# Fitting a minibinder to a DUF2794 domain-containing protein

A phenylalanine projects from a helix of the target, a DUF2794 domain-containing protein, with arginines beside it and a strand running nearby. The starting design, an 84-residue minibinder, lays its helix against this patch and pairs its fourth strand with the target's strand.

Target sequence: MDERIGAEPRSQDSSNRVVPFPTAPVVPQVAFDRSELRTLFNLYGRMVSAGEWRDYALDFRRDKAVFSIYRRSSETALFRVEKDPKLARRQGAYSVISAAGIVLKRGHDLARVLAVLEKPLRVV

Starting binder: MEFRLGEVEEREIEVGGRRYRLRLEAERTPDGATVIADISSDEETGPLRRVRLSLGADIPEELWPPLLFRAFIEAVEVFLEVRQ

Predicted starting complex, target first:
């Protein structure tokens, strides 16, 4: 007889041991996908070339993915870019947050949200 | 493949025809697991970049090594692709 997971665990107290159900989350982490990473790193490269940014870090959590931007790696982040899927149906999954914790921009389109970080460079 | 937490590991990768060395350290923290990588190349005279990638403590520990490895290598590959 095959061992079954998830059927009726309370009924399996005989000689057949109940295998514990996998309780792993449906989504084990929130991450930036390749397209999102390209968008972030393209901006990062432009800003490093302009002398504005020097370093970055990634943080993939269960609830959000975070891209942090630094002027120097030993300092507090200048900005954070967050992807929070729980906000996707509301104000949008993507946010840019300042060092002071102020949300500078939120939206559904990563490139549009990131544009807040480039506005001084685009003004003629 | 998986990172072994608490160990320092060196790996080589090839992106866009160039070879890079990754010096990797993965450690358990109170808030989860963190990988720190220094990316360098024998063809360049300075360090290219340090990358920190973390997973939160709310992710099951048995998944930390494979998720850190996969997510980190993908991020490094994309970073190097864009740089070129």
């Amino acid at each position: 007889m095959d061992e079954r997971i998830g059927a009726e665990p309370r009924s399996q107290d005989s000689s057949n041991r109940v295998v514990p159900f996998p309780t792993a989350p449906v989504v084990p982490q929130v991450a930036f996908d390749r397209s999102e990473l390209r968008t972030l790193f393209n901006l990062y490269g432009r800003m490093v070339s302009a002398g504005e940014w020097r370093d970055y870090a990634l943080d993939f959590r269960r609830d959000k993915a975070v891209f942090s931007i630094y002027r120097r790696s030993s300092e507090t982040a200048l900005f954070r870019v967050e992807k929070d899927p729980k906000l996707a149906r509301r104000q949008g999954a993507y946010s840019v947050i300042s060092a002071a914790g102020i949300v500078l921009k939120r939206g559904h389109d990563l490139a549009r949200v990131l544009a807040v970080l480039e506005k001084p460079l685009r003004v003629v | 493949m998986e990172f072994r937490l608490g160990e320092v590991e060196e790996r080589e990768i090839e992106v866009g025809g160039r070879r890079y060395r990754l010096r990797l350290e993965a450690e358990r923290t109170p808030d989860g697991a963190t990988v720190i990588a220094d990316i360098s190349s024998d063809e360049e005279t300075g360090p290219l970049r340090r990358v920190r990638l973390s997973l939160g403590a709310d992710i099951p520990e048995e998944l930390w090594p494979p998720l850190l490895f996969r997510a980190f290598i993908e991020a490094v590959e994309v970073f190097l692709e864009v740089r070129q």

All structures and outcomes here are computed, so each verdict reflects a predicted interface and no laboratory measurement. Every replacement is in the binder, and each mutant is compared with the parent, the best design up to that point.

## L67V + V78Y

What happens when one helix side chain shrinks and another becomes aromatic?

Result: The mutant underperforms badly in silico. In the parent, Leu67 touches target Gln29, while Val78 nestles among target Arg34, Leu37, Arg38 and Phe41. Tyrosine may crowd that space, but the mutant has no reliable placement to confirm this.

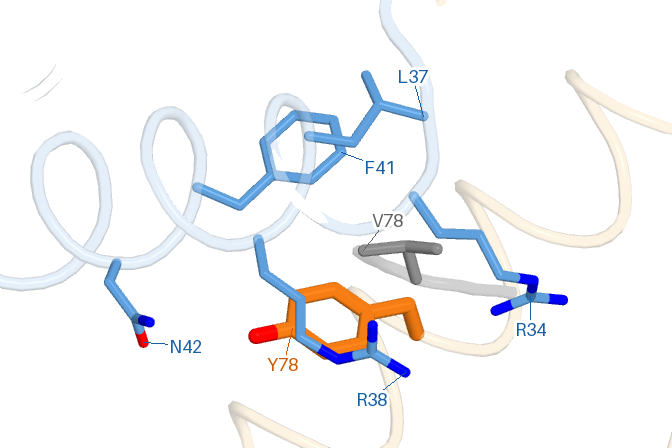
V78Y overlaid on the parent's pose, with the old side chain gray, the new one orange, and target residues including Leu37 and Phe41 blue. Here and below, any dashes link polar atoms that lie close in one sampled model; the discussion ignores those that don't recur across predictions.

## I59Y + V82Q

Can a loop isoleucine become tyrosine while a helix valine becomes glutamine?

Result: In silico, the pair underperforms by a wide margin. The parent's Ile59 lies against target Gln29 and Arg61, and its Val82 against target Arg38, Phe41 and Asn42. The mutant's pose is uncertain; either site may prefer a compact, nonpolar group.

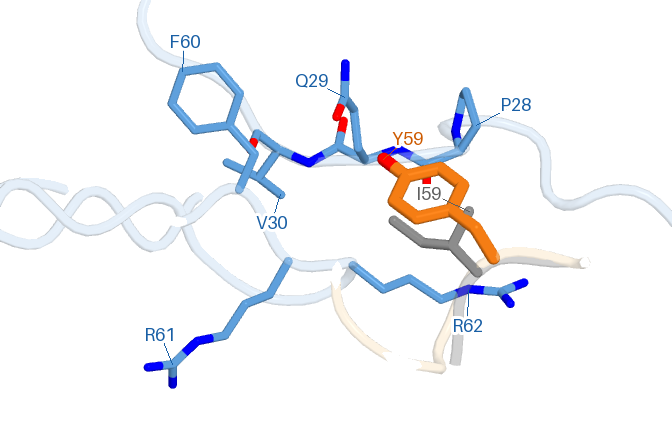
I59Y on the parent's pose, near target Gln29, Arg61 and Arg62.

## R52K + L55V

How do two conservative replacements in the fourth strand fare?

Result: They underperform in silico. Binder Arg52 rests on target Ala57 and shares a backbone hydrogen bond with target Leu58, whereas lysine only grazes them. Valine also retains little of binder Leu55's contact with target Phe60. Either loss could loosen the strand pairing.

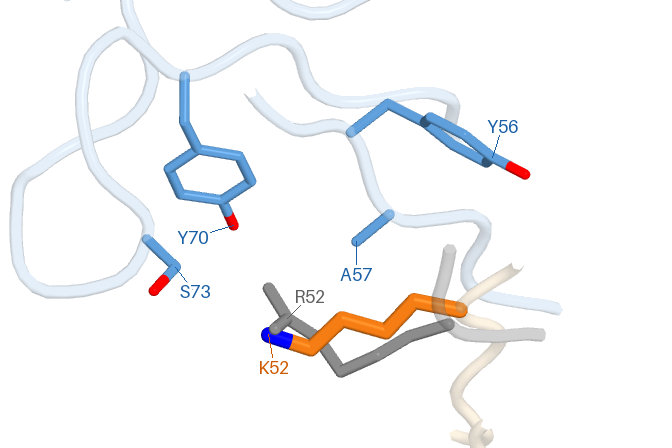
R52K beside target Tyr56 and Ala57.

## L67G

What follows from removing a helix side chain entirely?

Result: The mutant roughly matches the parent in silico and is not carried forward. Contact with target Gln29 fades at position 67, but binder Leu68 takes it up and binder Ala75 meets target Leu37, perhaps compensating. This tolerance makes V78Y the likelier culprit in the first mutant.

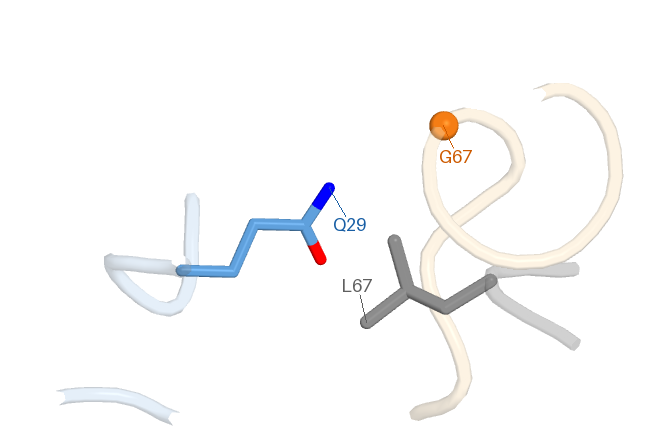
L67G near target Gln29, with the parent overlaid on the new pose.

## L63F + V78D

Does the helix benefit from a new aromatic ring and a new negative charge?

Result: This mutant greatly underperforms in silico and cannot be placed reliably. Binder Leu63 has no consistent partner in the parent. Aspartate at 78 might seem suited to the target's arginines, but burying a charge beside target Leu37 and Phe41 is probably costly.

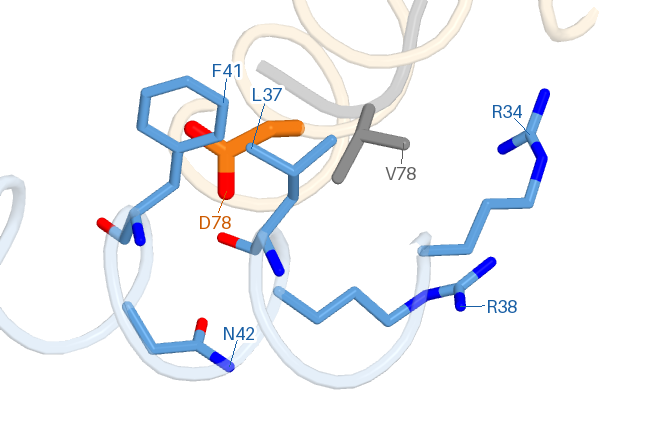
V78D on the parent's pose, among target Arg34, Leu37, Arg38 and Phe41.

## D58W

What if a loop aspartate becomes tryptophan?

Result: Tryptophan underperforms in silico. Binder Asp58 leans on target Arg62 but also sits near the like charge of target Asp63. The replacement removes that repulsion yet leaves no trustworthy pose, suggesting that a small acidic group suits this loop better than a bulky ring.

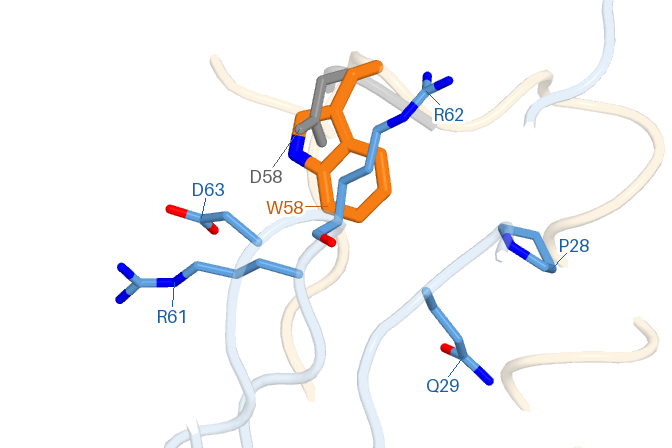
D58W on the parent's pose, near target Arg62 and Asp63.

## R18I + R83F

How does the design respond when arginines in the second strand and at the helix end turn hydrophobic?

Result: It outperforms the parent in silico, and both replacements are kept. Neither arginine has a steady target partner, nor does Ile18, but binder Phe83 settles against target Phe41 and Gly45 as the pose shifts. Glycine leaves room for a ring, making this a plausible source of the gain, though R83F is not tested alone.

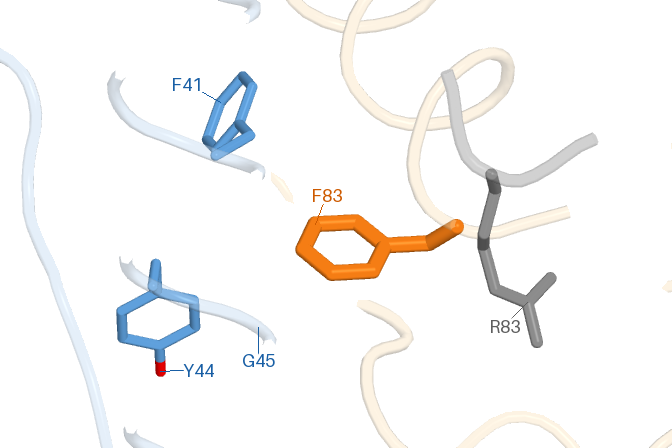
R83F by target Phe41, Tyr44 and Gly45, with the previous binder overlaid on the new pose.

## E74Y

Can tyrosine stand in for a mid-helix glutamate?

Result: The replacement underperforms severely in silico. The parent's Glu74 lies against target Arg34, and the mutant finds no dependable pose. Lost charge complementarity, added bulk or both could be responsible.

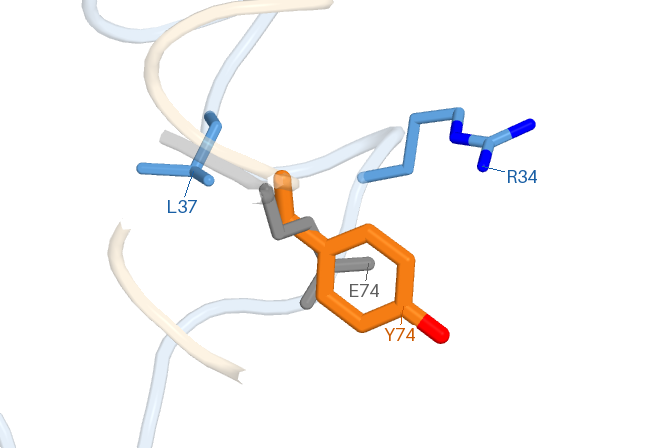
E74Y near target Arg34 and Leu37.

## A71D

What does an aspartate do in place of a helix alanine?

Result: It outperforms alanine in silico and joins the parent. Binder Asp71 keeps the contact with target Phe60 and adds a hydrogen bond to target Gln29. The pose shifts, and binder Asp58 gains a hydrogen bond to the backbone of target Arg62. The new carboxylate probably fits because an amide partner is within reach.

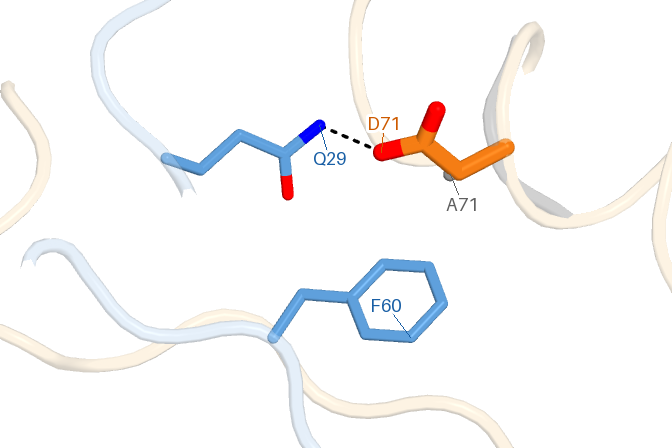
A71D with target Gln29 and Phe60.

## I59V

Does trimming one carbon from a loop isoleucine matter?

Result: The mutant underperforms sharply in silico. Binder Ile59 touches target Gln29 and Arg61, while valine meets target Pro28 instead. Binder Asp58 trades its hydrogen bonds with target Arg62 for a salt bridge, and binder Gly56 loses its backbone bond to target Phe60. Isoleucine appears to hold the loop and strand end in position.

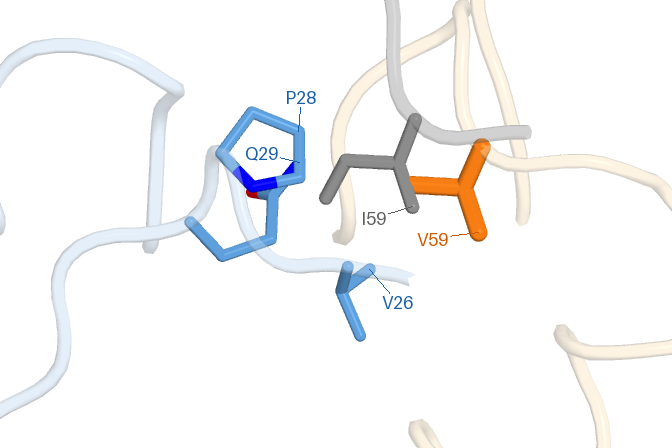
I59V near target Pro28 and Gln29, with the parent overlaid on the new pose.

## S54N + L55I

How do asparagine and isoleucine serve as neighbors in the fourth strand?

Result: Together they underperform in silico. Like serine, binder Asn54 bonds through its backbone to target Leu58 and Phe60, and position 55 makes only glancing contact before and after. The cost may lie farther along, where hydrogen bonds from binder Gly56 to target Phe60 and from binder Asp58 to target Arg62 disappear.

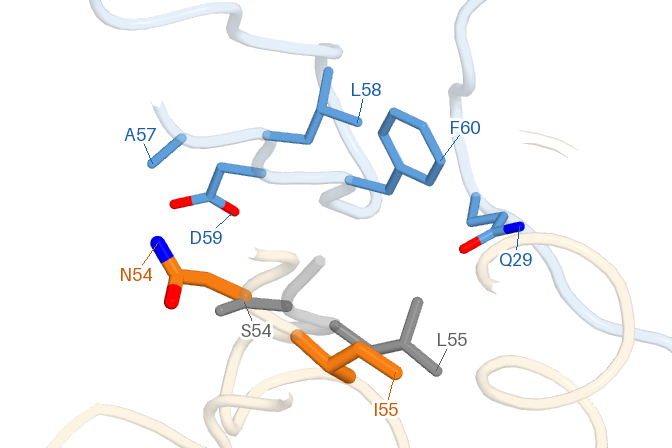
S54N + L55I alongside target Leu58, Asp59 and Phe60.

## L53G + G56Q

What if that strand loses a side chain at one position and gains one at another?

Result: In silico, the exchange underperforms. Binder Gly53 makes a backbone bond to target Leu58 but lacks leucine's packing against target Leu58 and Phe60. Binder Gln56 merely brushes target Arg61 and Arg62, giving up glycine's backbone bond to target Phe60. New contacts elsewhere apparently fail to offset the disturbed pairing.

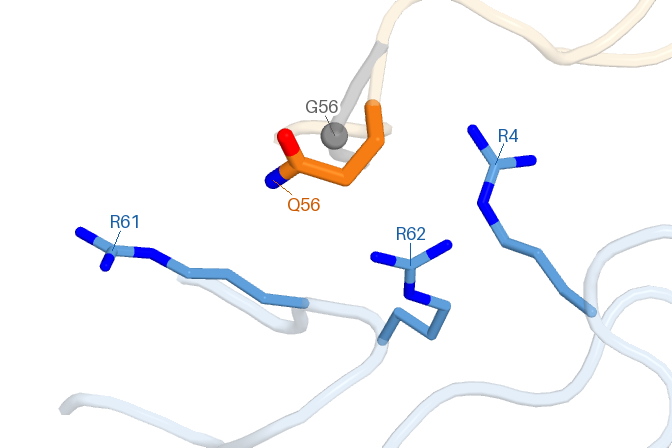
G56Q near target Arg61 and Arg62, with the parent overlaid on the new pose.

## R70A + F79I

What comes of making two large helix side chains smaller?

Result: The mutant underperforms heavily in silico. Binder Arg70 only skims target Gln29, so alanine gives up little direct contact. Binder Phe79 spans target Phe41 and Tyr56, whereas isoleucine reaches only Phe41. Binder Arg52 also loses its bonds to target Asp55 and Tyr56. The ring may brace both halves of the interface, though its effect is not isolated.

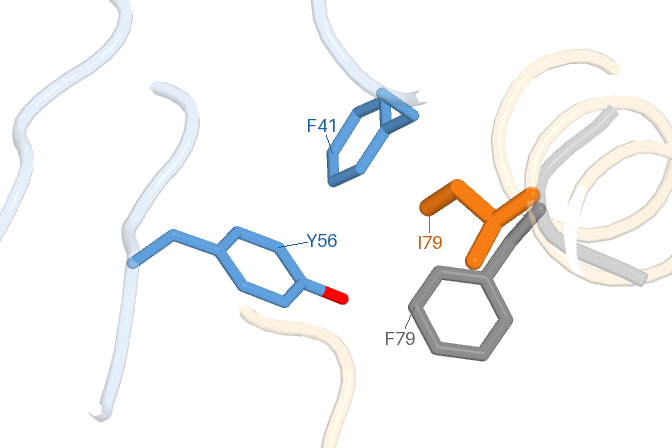
F79I with target Phe41 and Tyr56.

## M1P + E9Q

Do a proline at the chain's start and a glutamine in the first strand make a difference?

Result: The pair outperforms in silico and is carried forward. Neither position touches the target consistently, before or after, so the contacts do not explain the gain.

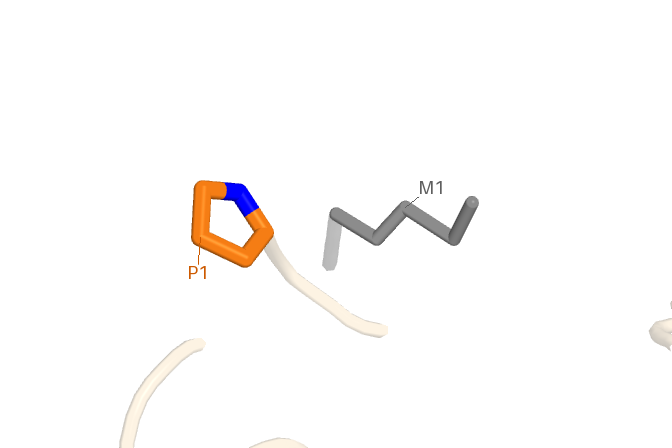
M1P, with no target residue near enough to show.

## L67K + E74H

How does the helix fare with lysine and histidine replacing leucine and glutamate?

Result: By a large margin, this mutant underperforms in silico. In the current parent, Leu67 rests on target Pro28, and Glu74 lies along target Arg34 and bonds to its backbone. The new side chains scarcely reach the target, and strand and loop hydrogen bonds vanish. Together with E74Y, this suggests that the arginine prefers an acidic neighbor.

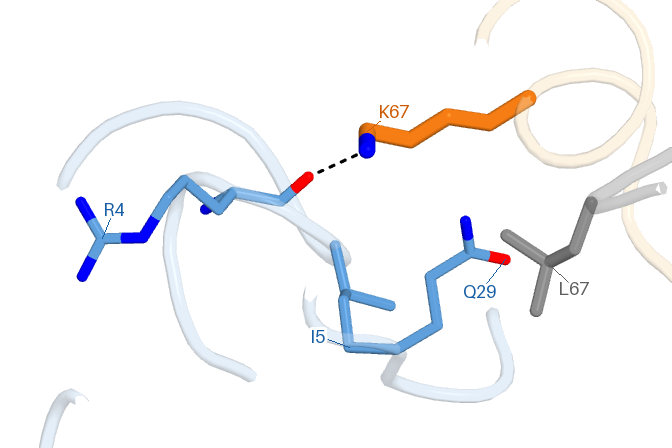
L67K near target Arg4, Ile5 and Gln29, with the parent overlaid on the new pose.

## L48P + I59V

What happens when valine at 59 returns alongside a proline in another loop?

Result: The combination underperforms in silico. Binder position 48 has no steady partner either way. Binder Ile59 sits against target Gln29 and Arg62, but valine just grazes target Phe60, and backbone bonds to target Tyr56 and Leu58 are lost. This fits the idea that isoleucine helps position the strand.

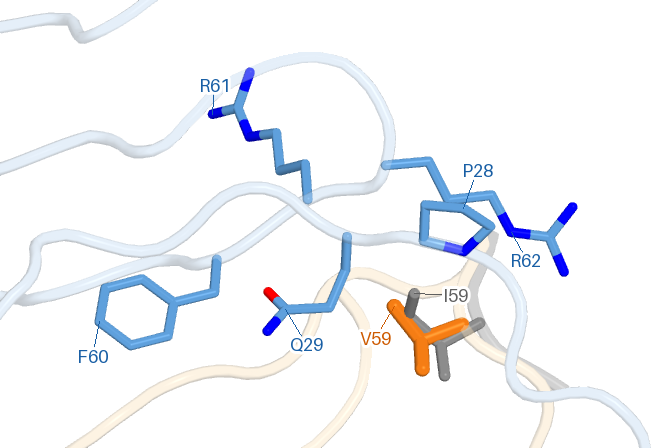
I59V near target Gln29, Phe60 and Arg62.

## G56Y + E81Q

Can the strand's glycine become tyrosine while a helix glutamate becomes its neutral amide?

Result: The mutant underperforms greatly in silico. Binder Tyr56 touches target Gln29 but lacks glycine's backbone bond to target Phe60. Binder Glu81's salt bridges with target Arg34 and Arg38 give way to a hydrogen bond with Arg38. Either loss could account for the decline.

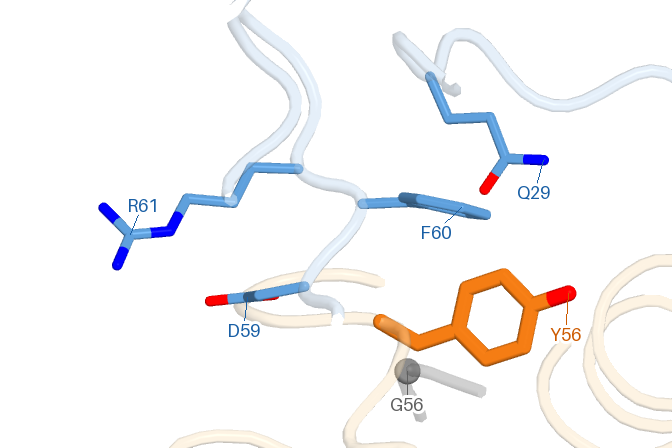
G56Y near target Gln29, Asp59 and Phe60.

## The final design: M1P + E9Q + R18I + A71D + R83F

The best design overall far outperforms the starting binder in silico, and its interface is predicted with confidence.

Final binder: PEFRLGEVQEREIEVGGIRYRLRLEAERTPDGATVIADISSDEETGPLRRVRLSLGADIPEELWPPLLFRDFIEAVEVFLEVFQ

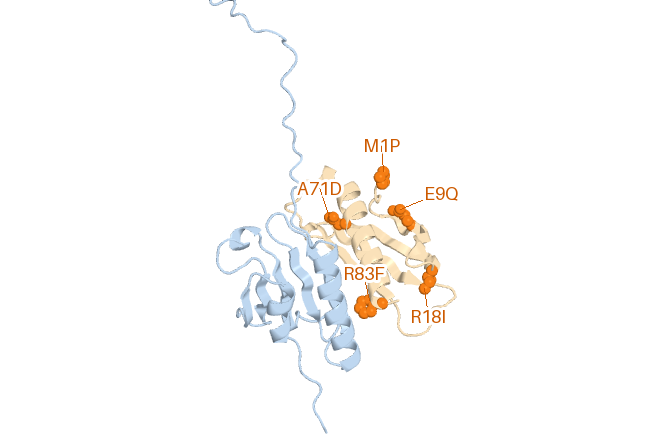
The final complex, with the target pale blue, the binder pale orange and the side chains that differ from the start as orange spheres.

## What this target wants from a binder

Around target Phe41, the predictions favor hydrophobic side chains of matched size: compact valines at binder positions 78 and 82, and phenylalanines at 79 and 83. For target Arg34 and Arg38, they favor an acidic rim of binder Glu74, Glu77 and Glu81. Most of these preferences are inferred from contacts and paired replacements. The advantage of binder Asp71, which bonds to target Gln29, is seen in isolation.

Along target Tyr56 to Phe60, the predictions favor intact backbone pairing through binder Arg50, Arg52, Ser54 and Gly56. Binder Leu53 adds nonpolar packing, and binder Arg52 pairs with target Asp55. In the binder's following loop, Asp58 and Ile59 are preferred.

The predictions argue against bulk or charge at binder position 78, neutralizing the acidic rim, large side chains at 56 or 58, and shortening 53, 59 or 79. Even a conservative replacement deserves a check of the neighboring backbone hydrogen bonds.